The target is archaeal elongation factor 1-beta: MSEVIISFRIMPESTDTDMEKLRERAETIISKAGEIGKVEIQPVAFGLKAIIIHAVMDESKGSPDNVEEELNQLEEVNRAEIIDVRRTVDI

The starting antibody Fv, numbered sequentially along each chain: VH: QVQLVQSGAEVKKPGSSVKVSCKVSGGTFSRSYFNWVRQAPGQGLEWMGRIPVSNGNTNYAQKFQGRVTITADESTSTAYMELSSLRSEDTAVYYCARRESGSLKEIWGQGTMVTVSS VL: DIQMTQSPSSLSASVGDRVTITCQASQDVFYRLNWYQHKPGKAPNLLISDTDYLHTGVPSRFSGSGSGTHFTFTISSLQPEDIATYYCQHLNRDKIRTFGQGTKLEIK

The predicted pose of the binder on its target:
């Protein structure tokens, strides 16, 4: 069991955040530890939007918790969190 | 291009306050993050605090909590740092730095010398 | 709060020398460490972000490496214009920026 699908939710600090550039920064961080799958931008409330990034990560290569912490260190991020973890089936 | 111009040098007495301005030309002011950093003579760089213009939610270094106030005025595209209860140890060059949301690029003002002497 | 300790505190080197400066963080900062150059009379200048990303216009002789708690900053061939104090820096999740104490670089 070497691969998992990790879903990260990234909440920006404000409605004026440049969401495309934040997405690119987040993908750069996640790509050091895994492969980017689906990326979604979802409305949350009061004009605020979240970025959802689904990534395939190798358990032996890095920690999803470390990626989550790096995302939280981005200046324009209010909160980044893992919202789902699923193991891939062998194909 | 984006440029930051800070207010001129100041000489202050202990116990007074100083307010340093940082006027921005270019860029999108509402997406700016301003950081204030100082350097006392013979010392390293010391971060004081930040403000995201969009929401105004400041963060301050613990050392300056209660003495520093950082603000931004969208109508004049100007960020400010006010330091109160000045001491001789506050003699330093004060810098503003701007970063636009999502960018790694950072632009600095020229610095403002503040001298605190009795 | 995270503390950043640079080594050495100062050094002298000759033009053309390879210069290495290290930064040790008191906690794991992953890859989230930056390098600044500060020349007397000038504003600080961000050279390297996130361990090894050289900003546009920064000469290729500058490089960075490391992860976790140990980082290095290297000038492959020192030039006269590289005389400065160099700082490592980290931004934590509470949006606190911490600078190292600095490394003063001089020409012999």
């Amino acid at each position: 069991m070497s691969e998992v699908i990790i879903s990260f939710r990234i909440m920006p600090e404000s409605t004026d955040t440049d969401m495309e550039k934040l997405r690119e920064r987040a993908e750069t961080i996640i790509s050091k530890a895994g492969e980017i799958g689906k990326v979604e931008i979802q409305p949350v409330a009061f004009g605020l939007k979240a970025i959802i990034i689904h990534a395939v990560m190798d358990e032996s290569k890095g920690s999803p918790d470390n990626v989550e912490e790096e995302l939280n260190q981005l200046e324009e991020v209010n909160r980044a969190e893992i919202i789902d973890v699923r193991r891939t089936v062998d194909i | 291009q984006v440029q930051l111009v800070q207010s001129g040098a100041e000489v202050k007495k202990p116990g007074s306050s100083v307010k340093v301005s940082c006027k921005v030309s270019g860029g999108t002011f509402s997406r700016s993050y301003f950081n204030w950093v100082r350097q006392a003579p013979g010392q390293g760089l010391e971060w004081m605090g930040r403000i995201p213009v969009s929401n105004g939610n400041t963060n301050y270094a613990q050392k300056f909590q209660g003495r520093v106030t950082i603000t931004a005025d969208e109508s004049t595209s100007t960020a400010y740092m006010e330091l109160s209860s000045l001491r001789s140890e506050d003699t330093a060059v004060y810098y503003c730095a701007r970063r636009e949301s999502g960018s790694l690029k950072e632009i600095w003002g020229q610095g403002t010398m503040v001298t605190v002497s009795s | 709060d995270i503390q950043m300790t640079q080594s050495p505190s100062s050094l002298s080197a000759s033009v053309g020398d390879r210069v290495t400066i290290t930064c040790q963080a008191s906690q794991d900062v992953f890859y989230r460490l930056n390098w600044y150059q500060h020349k007397p009379g000038k504003a600080p200048n961000l050279l390297i972000s996130d361990t090894d990303y050289l900003h546009t216009g920064v000469p290729s002789r500058f490089s960075g490496s490391g992860s976790g708690t140990h980082f290095t900053f290297t000038i492959s061939s020192l030039q006269p214009e590289d005389i400065a104090t160099y700082y490592c820096q980290h931004l934590n999740r509470d949006k606190i920026r911490t600078f190292g104490q600095g490394t003063k670089l001089e020409i012999k």

All structures and binding effects described here are computed predictions, not laboratory measurements.

The first candidate puts asparagine in place of light-chain Asp50, a CDR-L2 residue that forms a salt bridge with the target's Arg25. Predicted affinity decreases sharply, and no reliable binding pose emerges. Asparagine keeps the shape but drops the charge, so the ion pair probably matters.

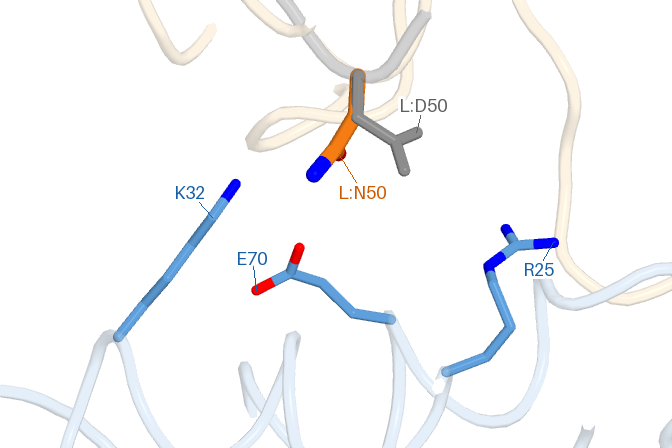
Light-chain Asp50 (gray) and its asparagine replacement (orange), overlaid on the starting pose, with target Arg25, Lys32 and Glu70 (blue). Dashes in these pictures mark polar contacts in a single prediction; some don't hold up in repeat predictions, and the text doesn't count them.

In CDR-L3, tyrosine goes in place of light-chain His90, which only grazes the target's Gln73. Predicted affinity decreases steeply, leaving the complex uncertain. So faint a contact does not explain the loss, though the larger ring may disturb the loop.

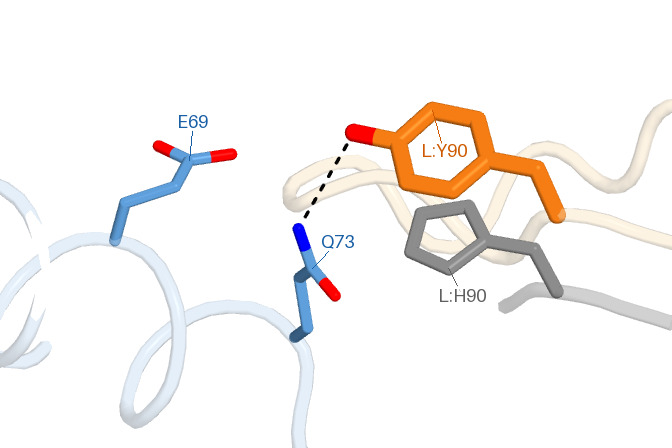
Tyrosine in place of light-chain His90, with target Glu69 and Gln73.

Next comes asparagine in place of heavy-chain Tyr33, whose CDR-H1 side chain hydrogen-bonds to the target's Glu13 and lies against Glu75 and Glu76. The result is a large decrease in predicted affinity, with no dependable pose. A short amide probably cannot cover the same surface.

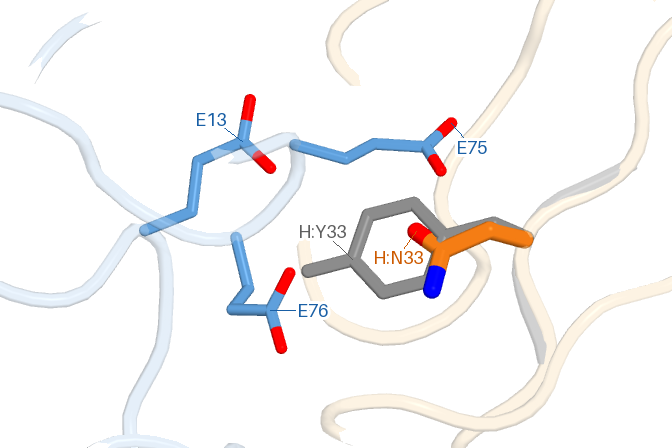
Asparagine in place of heavy-chain Tyr33, overlaid on the starting pose, with target Glu13, Glu75 and Glu76.

One candidate pairs lysine in place of heavy-chain Arg50 (CDR-H2) with phenylalanine in place of light-chain Tyr31 (CDR-L1). The arginine forms salt bridges with the target's Glu13 and Glu75, while the tyrosine brushes its Lys32 and Glu70. Predicted affinity decreases greatly, and the binding mode is unresolved. Lysine may span the glutamates less well, but either substitution could be responsible.

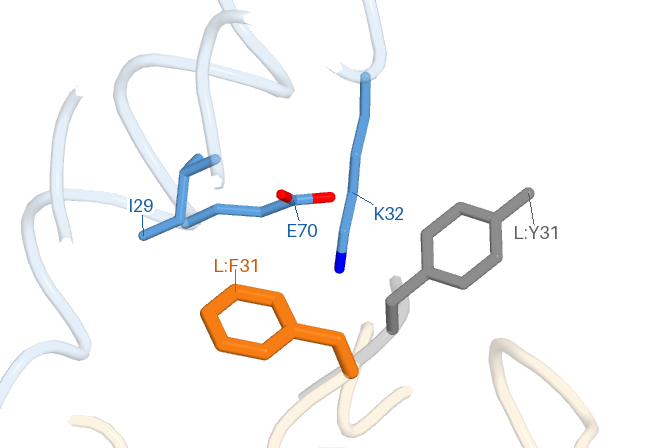
Phenylalanine in place of light-chain Tyr31, with target Ile29, Lys32 and Glu70.

Another combines leucine in place of light-chain Arg32 with glutamate in place of light-chain Lys95. Arg32, in CDR-L1, rests on the target's Gln73 near the like-charged Arg25; Lys95, in CDR-L3, hydrogen-bonds to the target backbone at Asn72, Leu74 and Val77. Predicted affinity decreases sharply, with no trustworthy pose. Glutamate cannot donate hydrogen bonds to backbone carbonyls, a plausible cause, although the two effects cannot be separated.

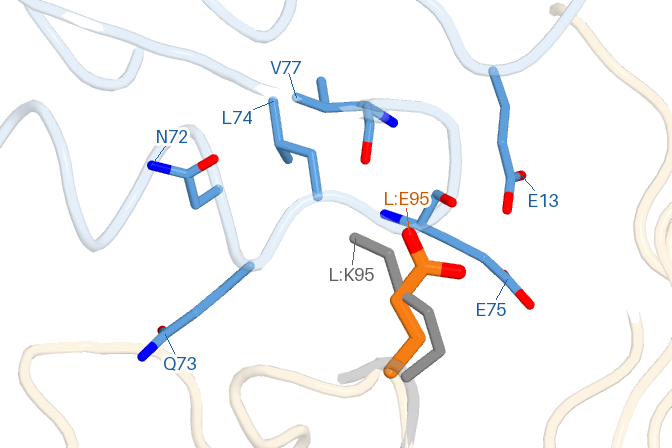
Glutamate in place of light-chain Lys95, overlaid on the starting pose, with target Asn72, Leu74 and Val77.

Histidine in place of heavy-chain Tyr33 brings a different ring to the position facing the target's Glu13, Glu75 and Glu76. Again predicted affinity decreases heavily and the pose is uncertain. A smaller polar ring apparently lacks tyrosine's reach or surface.

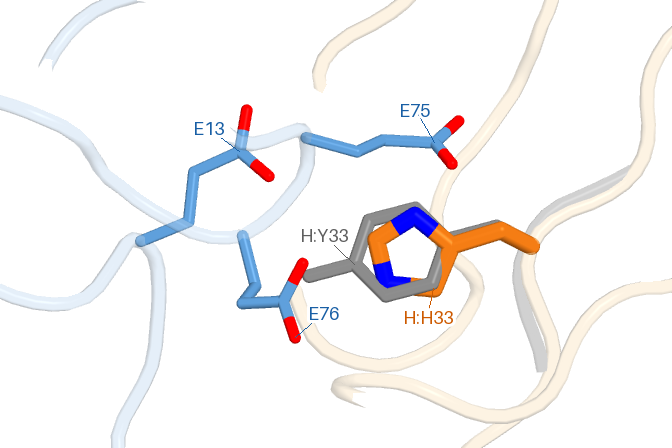
Histidine in place of heavy-chain Tyr33, overlaid on the starting pose, with target Glu13, Glu75 and Glu76.

The following candidate has leucine in place of light-chain Asp50, the salt-bridge partner of the target's Arg25. Predicted affinity decreases by a wide margin, and the Fv cannot be placed reliably. Polar and hydrophobic neutral replacements fare alike, pointing to the negative charge.

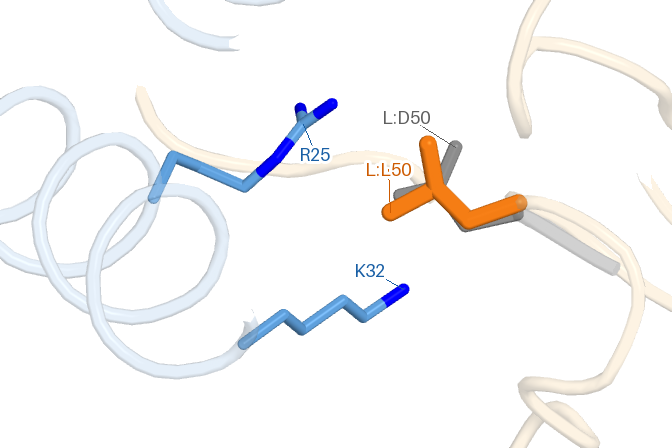
Leucine in place of light-chain Asp50, overlaid on the starting pose, with target Arg25 and Lys32.

Valine in place of heavy-chain Tyr33 removes both the hydroxyl bonded to the target's Glu13 and the ring against Glu75 and Glu76. A steep decrease in predicted affinity follows, without a settled pose. Like asparagine and histidine, valine is probably too small.

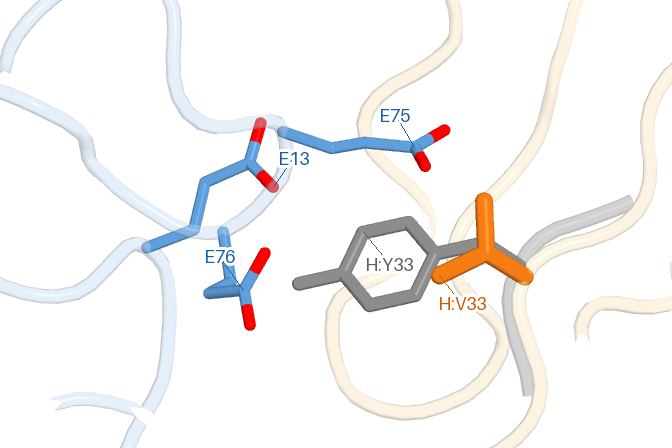
Valine in place of heavy-chain Tyr33, overlaid on the starting pose, with target Glu13, Glu75 and Glu76.

Tryptophan then goes in place of light-chain Tyr31, which makes only glancing contact with the target's Lys32 and Glu70. Predicted affinity decreases sharply and the complex is poorly defined. The old contacts offer little explanation; added bulk or the missing hydroxyl may contribute.

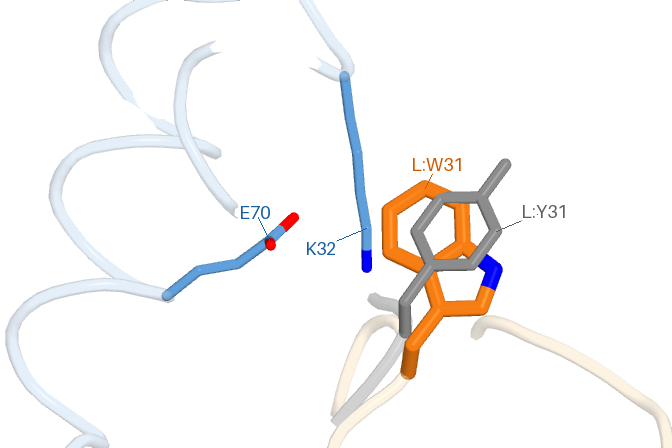
Tryptophan in place of light-chain Tyr31, with target Lys32 and Glu70.

In CDR-H3, lysine goes in place of heavy-chain Arg99, which forms salt bridges with the target's Glu75 and Glu76 but sits close to its Arg25. Predicted affinity is essentially unchanged, and the starting design remains the current lead. Lysine merely skims Glu75, so the bridges may be dispensable, or their loss offset by less repulsion from Arg25.

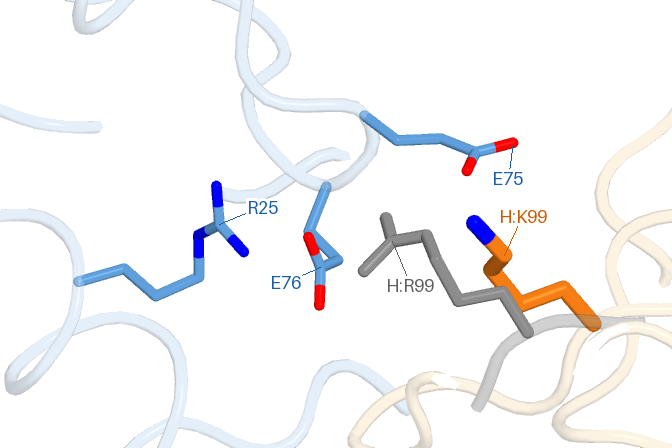
Lysine in place of heavy-chain Arg99, with target Arg25, Glu75 and Glu76.

Alanine in place of heavy-chain Pro52 alters a CDR-H2 residue in faint contact with the target's Glu13. Predicted affinity increases, and this candidate becomes the current lead. Alanine touches Glu13 just as lightly, so contacts do not explain the gain; removing proline's ring may let the loop settle differently.

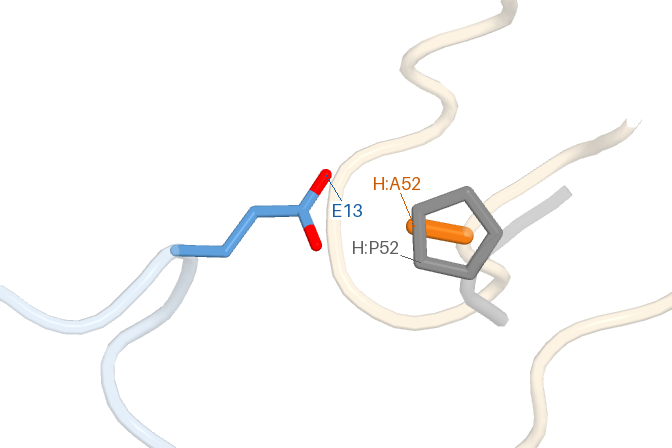
Alanine in place of heavy-chain Pro52, with target Glu13.

From that lead, lysine goes in place of heavy-chain Ala52, at the edge of the target's Glu13. Predicted affinity decreases greatly, and no credible pose is found. Despite the complementary charge, there is probably too little room for a long side chain.

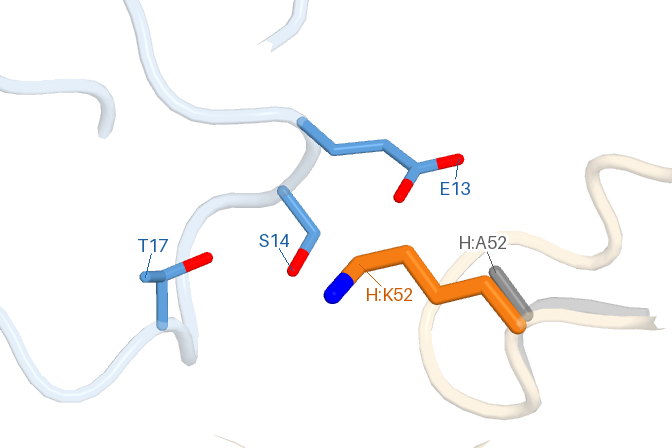
Lysine in place of heavy-chain Ala52, overlaid on the current lead's pose, with target Glu13, Ser14 and Thr17.

A double substitution puts tyrosine in place of heavy-chain Arg99, partner to the target's Glu75 and Glu76, and alanine in place of heavy-chain Gly102, whose backbone hydrogen-bonds to Glu76. Predicted affinity holds about level, so neither is kept. Tyrosine lies against both glutamates and hydrogen-bonds to the target's Arg25 and Glu76, while alanine meets its Asp18. Elsewhere, light-chain Arg32 gains contacts and heavy-chain Tyr33 loses its hydrogen bond to Glu13. Gains and losses seem to cancel.

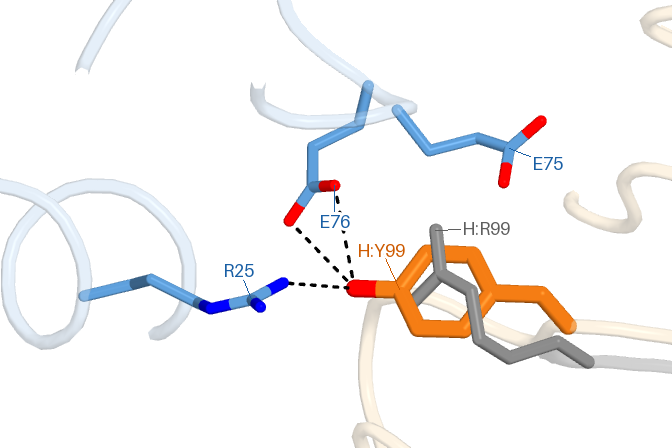
Tyrosine in place of heavy-chain Arg99, with target Arg25, Glu75 and Glu76.

Also in CDR-H3, aspartate goes in place of heavy-chain Ser101, which in the current lead only brushes the target's Thr17, Asp18 and Glu76. Predicted affinity increases, and the substitution joins heavy-chain Ala52 in the current lead. Aspartate sits against Thr17 and hydrogen-bonds to the Asp18 backbone, which may outweigh repulsion from Glu76. The wider interface shifts too: heavy-chain Ala52 and Asn55 engage the target's Glu13 more closely, while heavy-chain Tyr33 and Arg50 lose their polar bonds to it and heavy-chain Arg31 loses its salt bridge with Asp18.

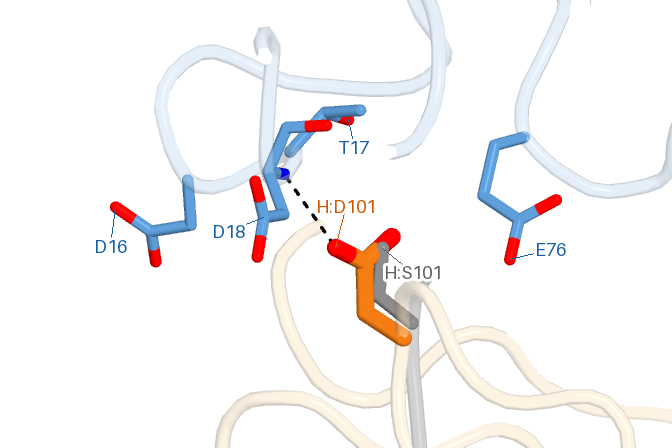
Aspartate in place of heavy-chain Ser101, with target Thr17, Asp18 and Glu76.

One position along, glutamate goes in place of heavy-chain Gly102, the backbone hydrogen-bond partner of the target's Glu76. Predicted affinity decreases, and the current lead stands. That bond disappears and the new carboxylate approaches the target's Asp18. Heavy-chain Arg50 regains its bridge to Glu13, apparently too little to offset the repulsion and lost bond.

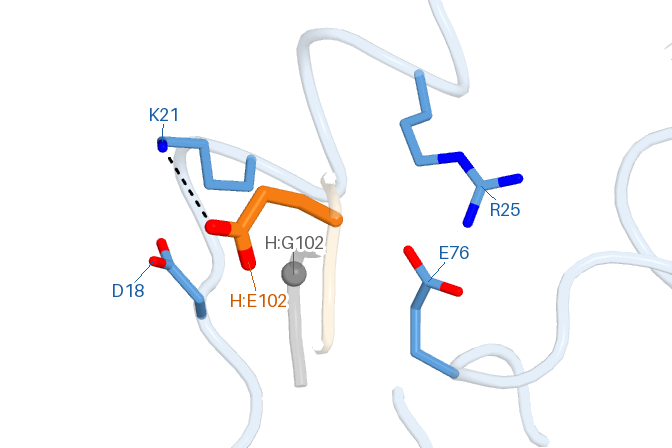
Glutamate in place of heavy-chain Gly102, with target Asp18, Lys21, Arg25 and Glu76.

Asparagine in place of heavy-chain Tyr33 returns on the current lead, where the ring lies against the target's Glu75 and Glu76 without bonding to Glu13. Predicted affinity decreases sharply. Asparagine retains contact only with Glu75, heavy-chain Ala52 and Asn55 loosen from Glu13, and heavy-chain Gly102 loses its bond to Glu76, although heavy-chain Arg50 bridges to Glu13 again. Tyrosine's value therefore seems to lie largely in its broad ring.

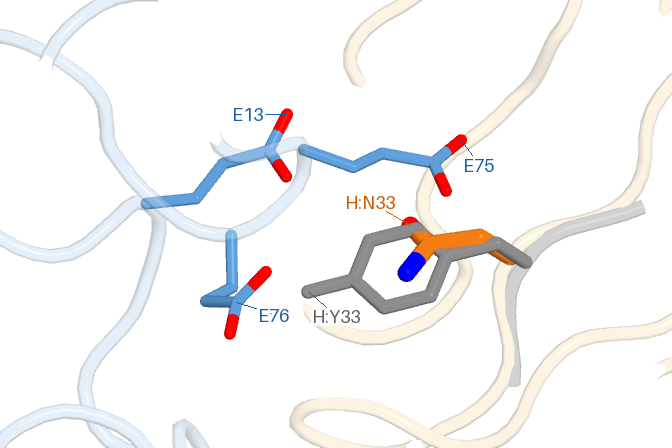
Asparagine in place of heavy-chain Tyr33, with target Glu13, Glu75 and Glu76.

A further candidate has arginine in place of heavy-chain Ser30 (CDR-H1), which has no consistent target contact, and serine in place of heavy-chain Asn55 (CDR-H2), which hydrogen-bonds to the target's Glu13 and touches its Ser14. Predicted affinity increases, and both enter the current lead. Arginine forms a salt bridge with the target's Asp16, which also gains a hydrogen bond from heavy-chain Ser54. The new serine rests against Glu13 and keeps a hydrogen bond to it. The added ion pair is a plausible cause, but neither substitution is tested alone.

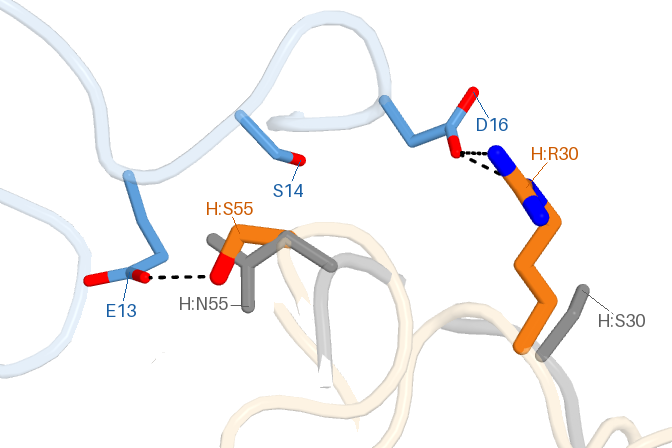
Arginine in place of heavy-chain Ser30 and serine in place of heavy-chain Asn55, with target Glu13, Ser14 and Asp16.

This lead is the best design overall, with a confidently modelled interface and a large increase in predicted affinity over the start. It carries heavy-chain Arg30, Ala52, Ser55 and Asp101, with the light chain unchanged: VH: QVQLVQSGAEVKKPGSSVKVSCKVSGGTFRRSYFNWVRQAPGQGLEWMGRIAVSSGNTNYAQKFQGRVTITADESTSTAYMELSSLRSEDTAVYYCARREDGSLKEIWGQGTMVTVSS VL: DIQMTQSPSSLSASVGDRVTITCQASQDVFYRLNWYQHKPGKAPNLLISDTDYLHTGVPSRFSGSGSGTHFTFTISSLQPEDIATYYCQHLNRDKIRTFGQGTKLEIK

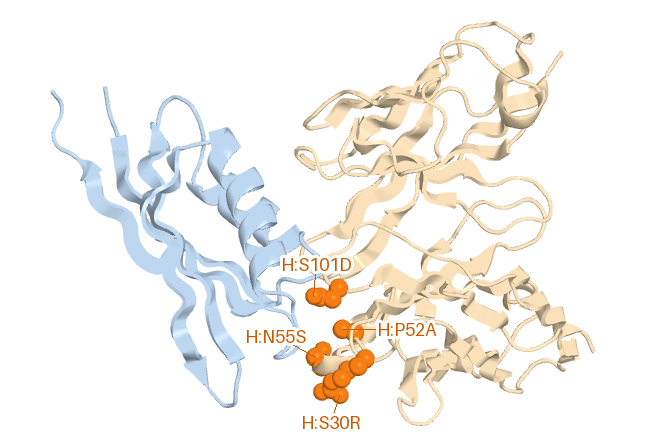
The final complex, target in pale blue and binder in pale orange, with side chains that differ from the start as orange spheres.

Against the target's acidic Glu13–Asp18 loop, the predictions favor heavy-chain Arg30 reaching Asp16, together with Ser55 at Glu13, a small residue at heavy-chain 52, and Asp101 bonding to the target backbone. At the target's Glu75 and Glu76, they favor keeping heavy-chain Tyr33's ring, with Arg50 and Gly102 nearby. Heavy-chain 99 is more forgiving, accepting lysine or, alongside Ala102, tyrosine.

The light chain is best left intact. In the model, its Phe30, Arg32 and Arg93 cover the target's Asn66–Gln73 helix, and its Lys95 bonds to the adjoining backbone, though none is tested alone. Light-chain Asp50 appears to need its charge, even though its bridge to the target's Arg25 is not among the final contacts.

The predictions argue against smaller residues at heavy-chain 33, lysine at heavy-chain 52, glutamate at heavy-chain 102, and larger rings at light-chain 31 and 90. On this acidic surface, they favor charges placed for specific partners, and even lightly touching positions can be sensitive to size.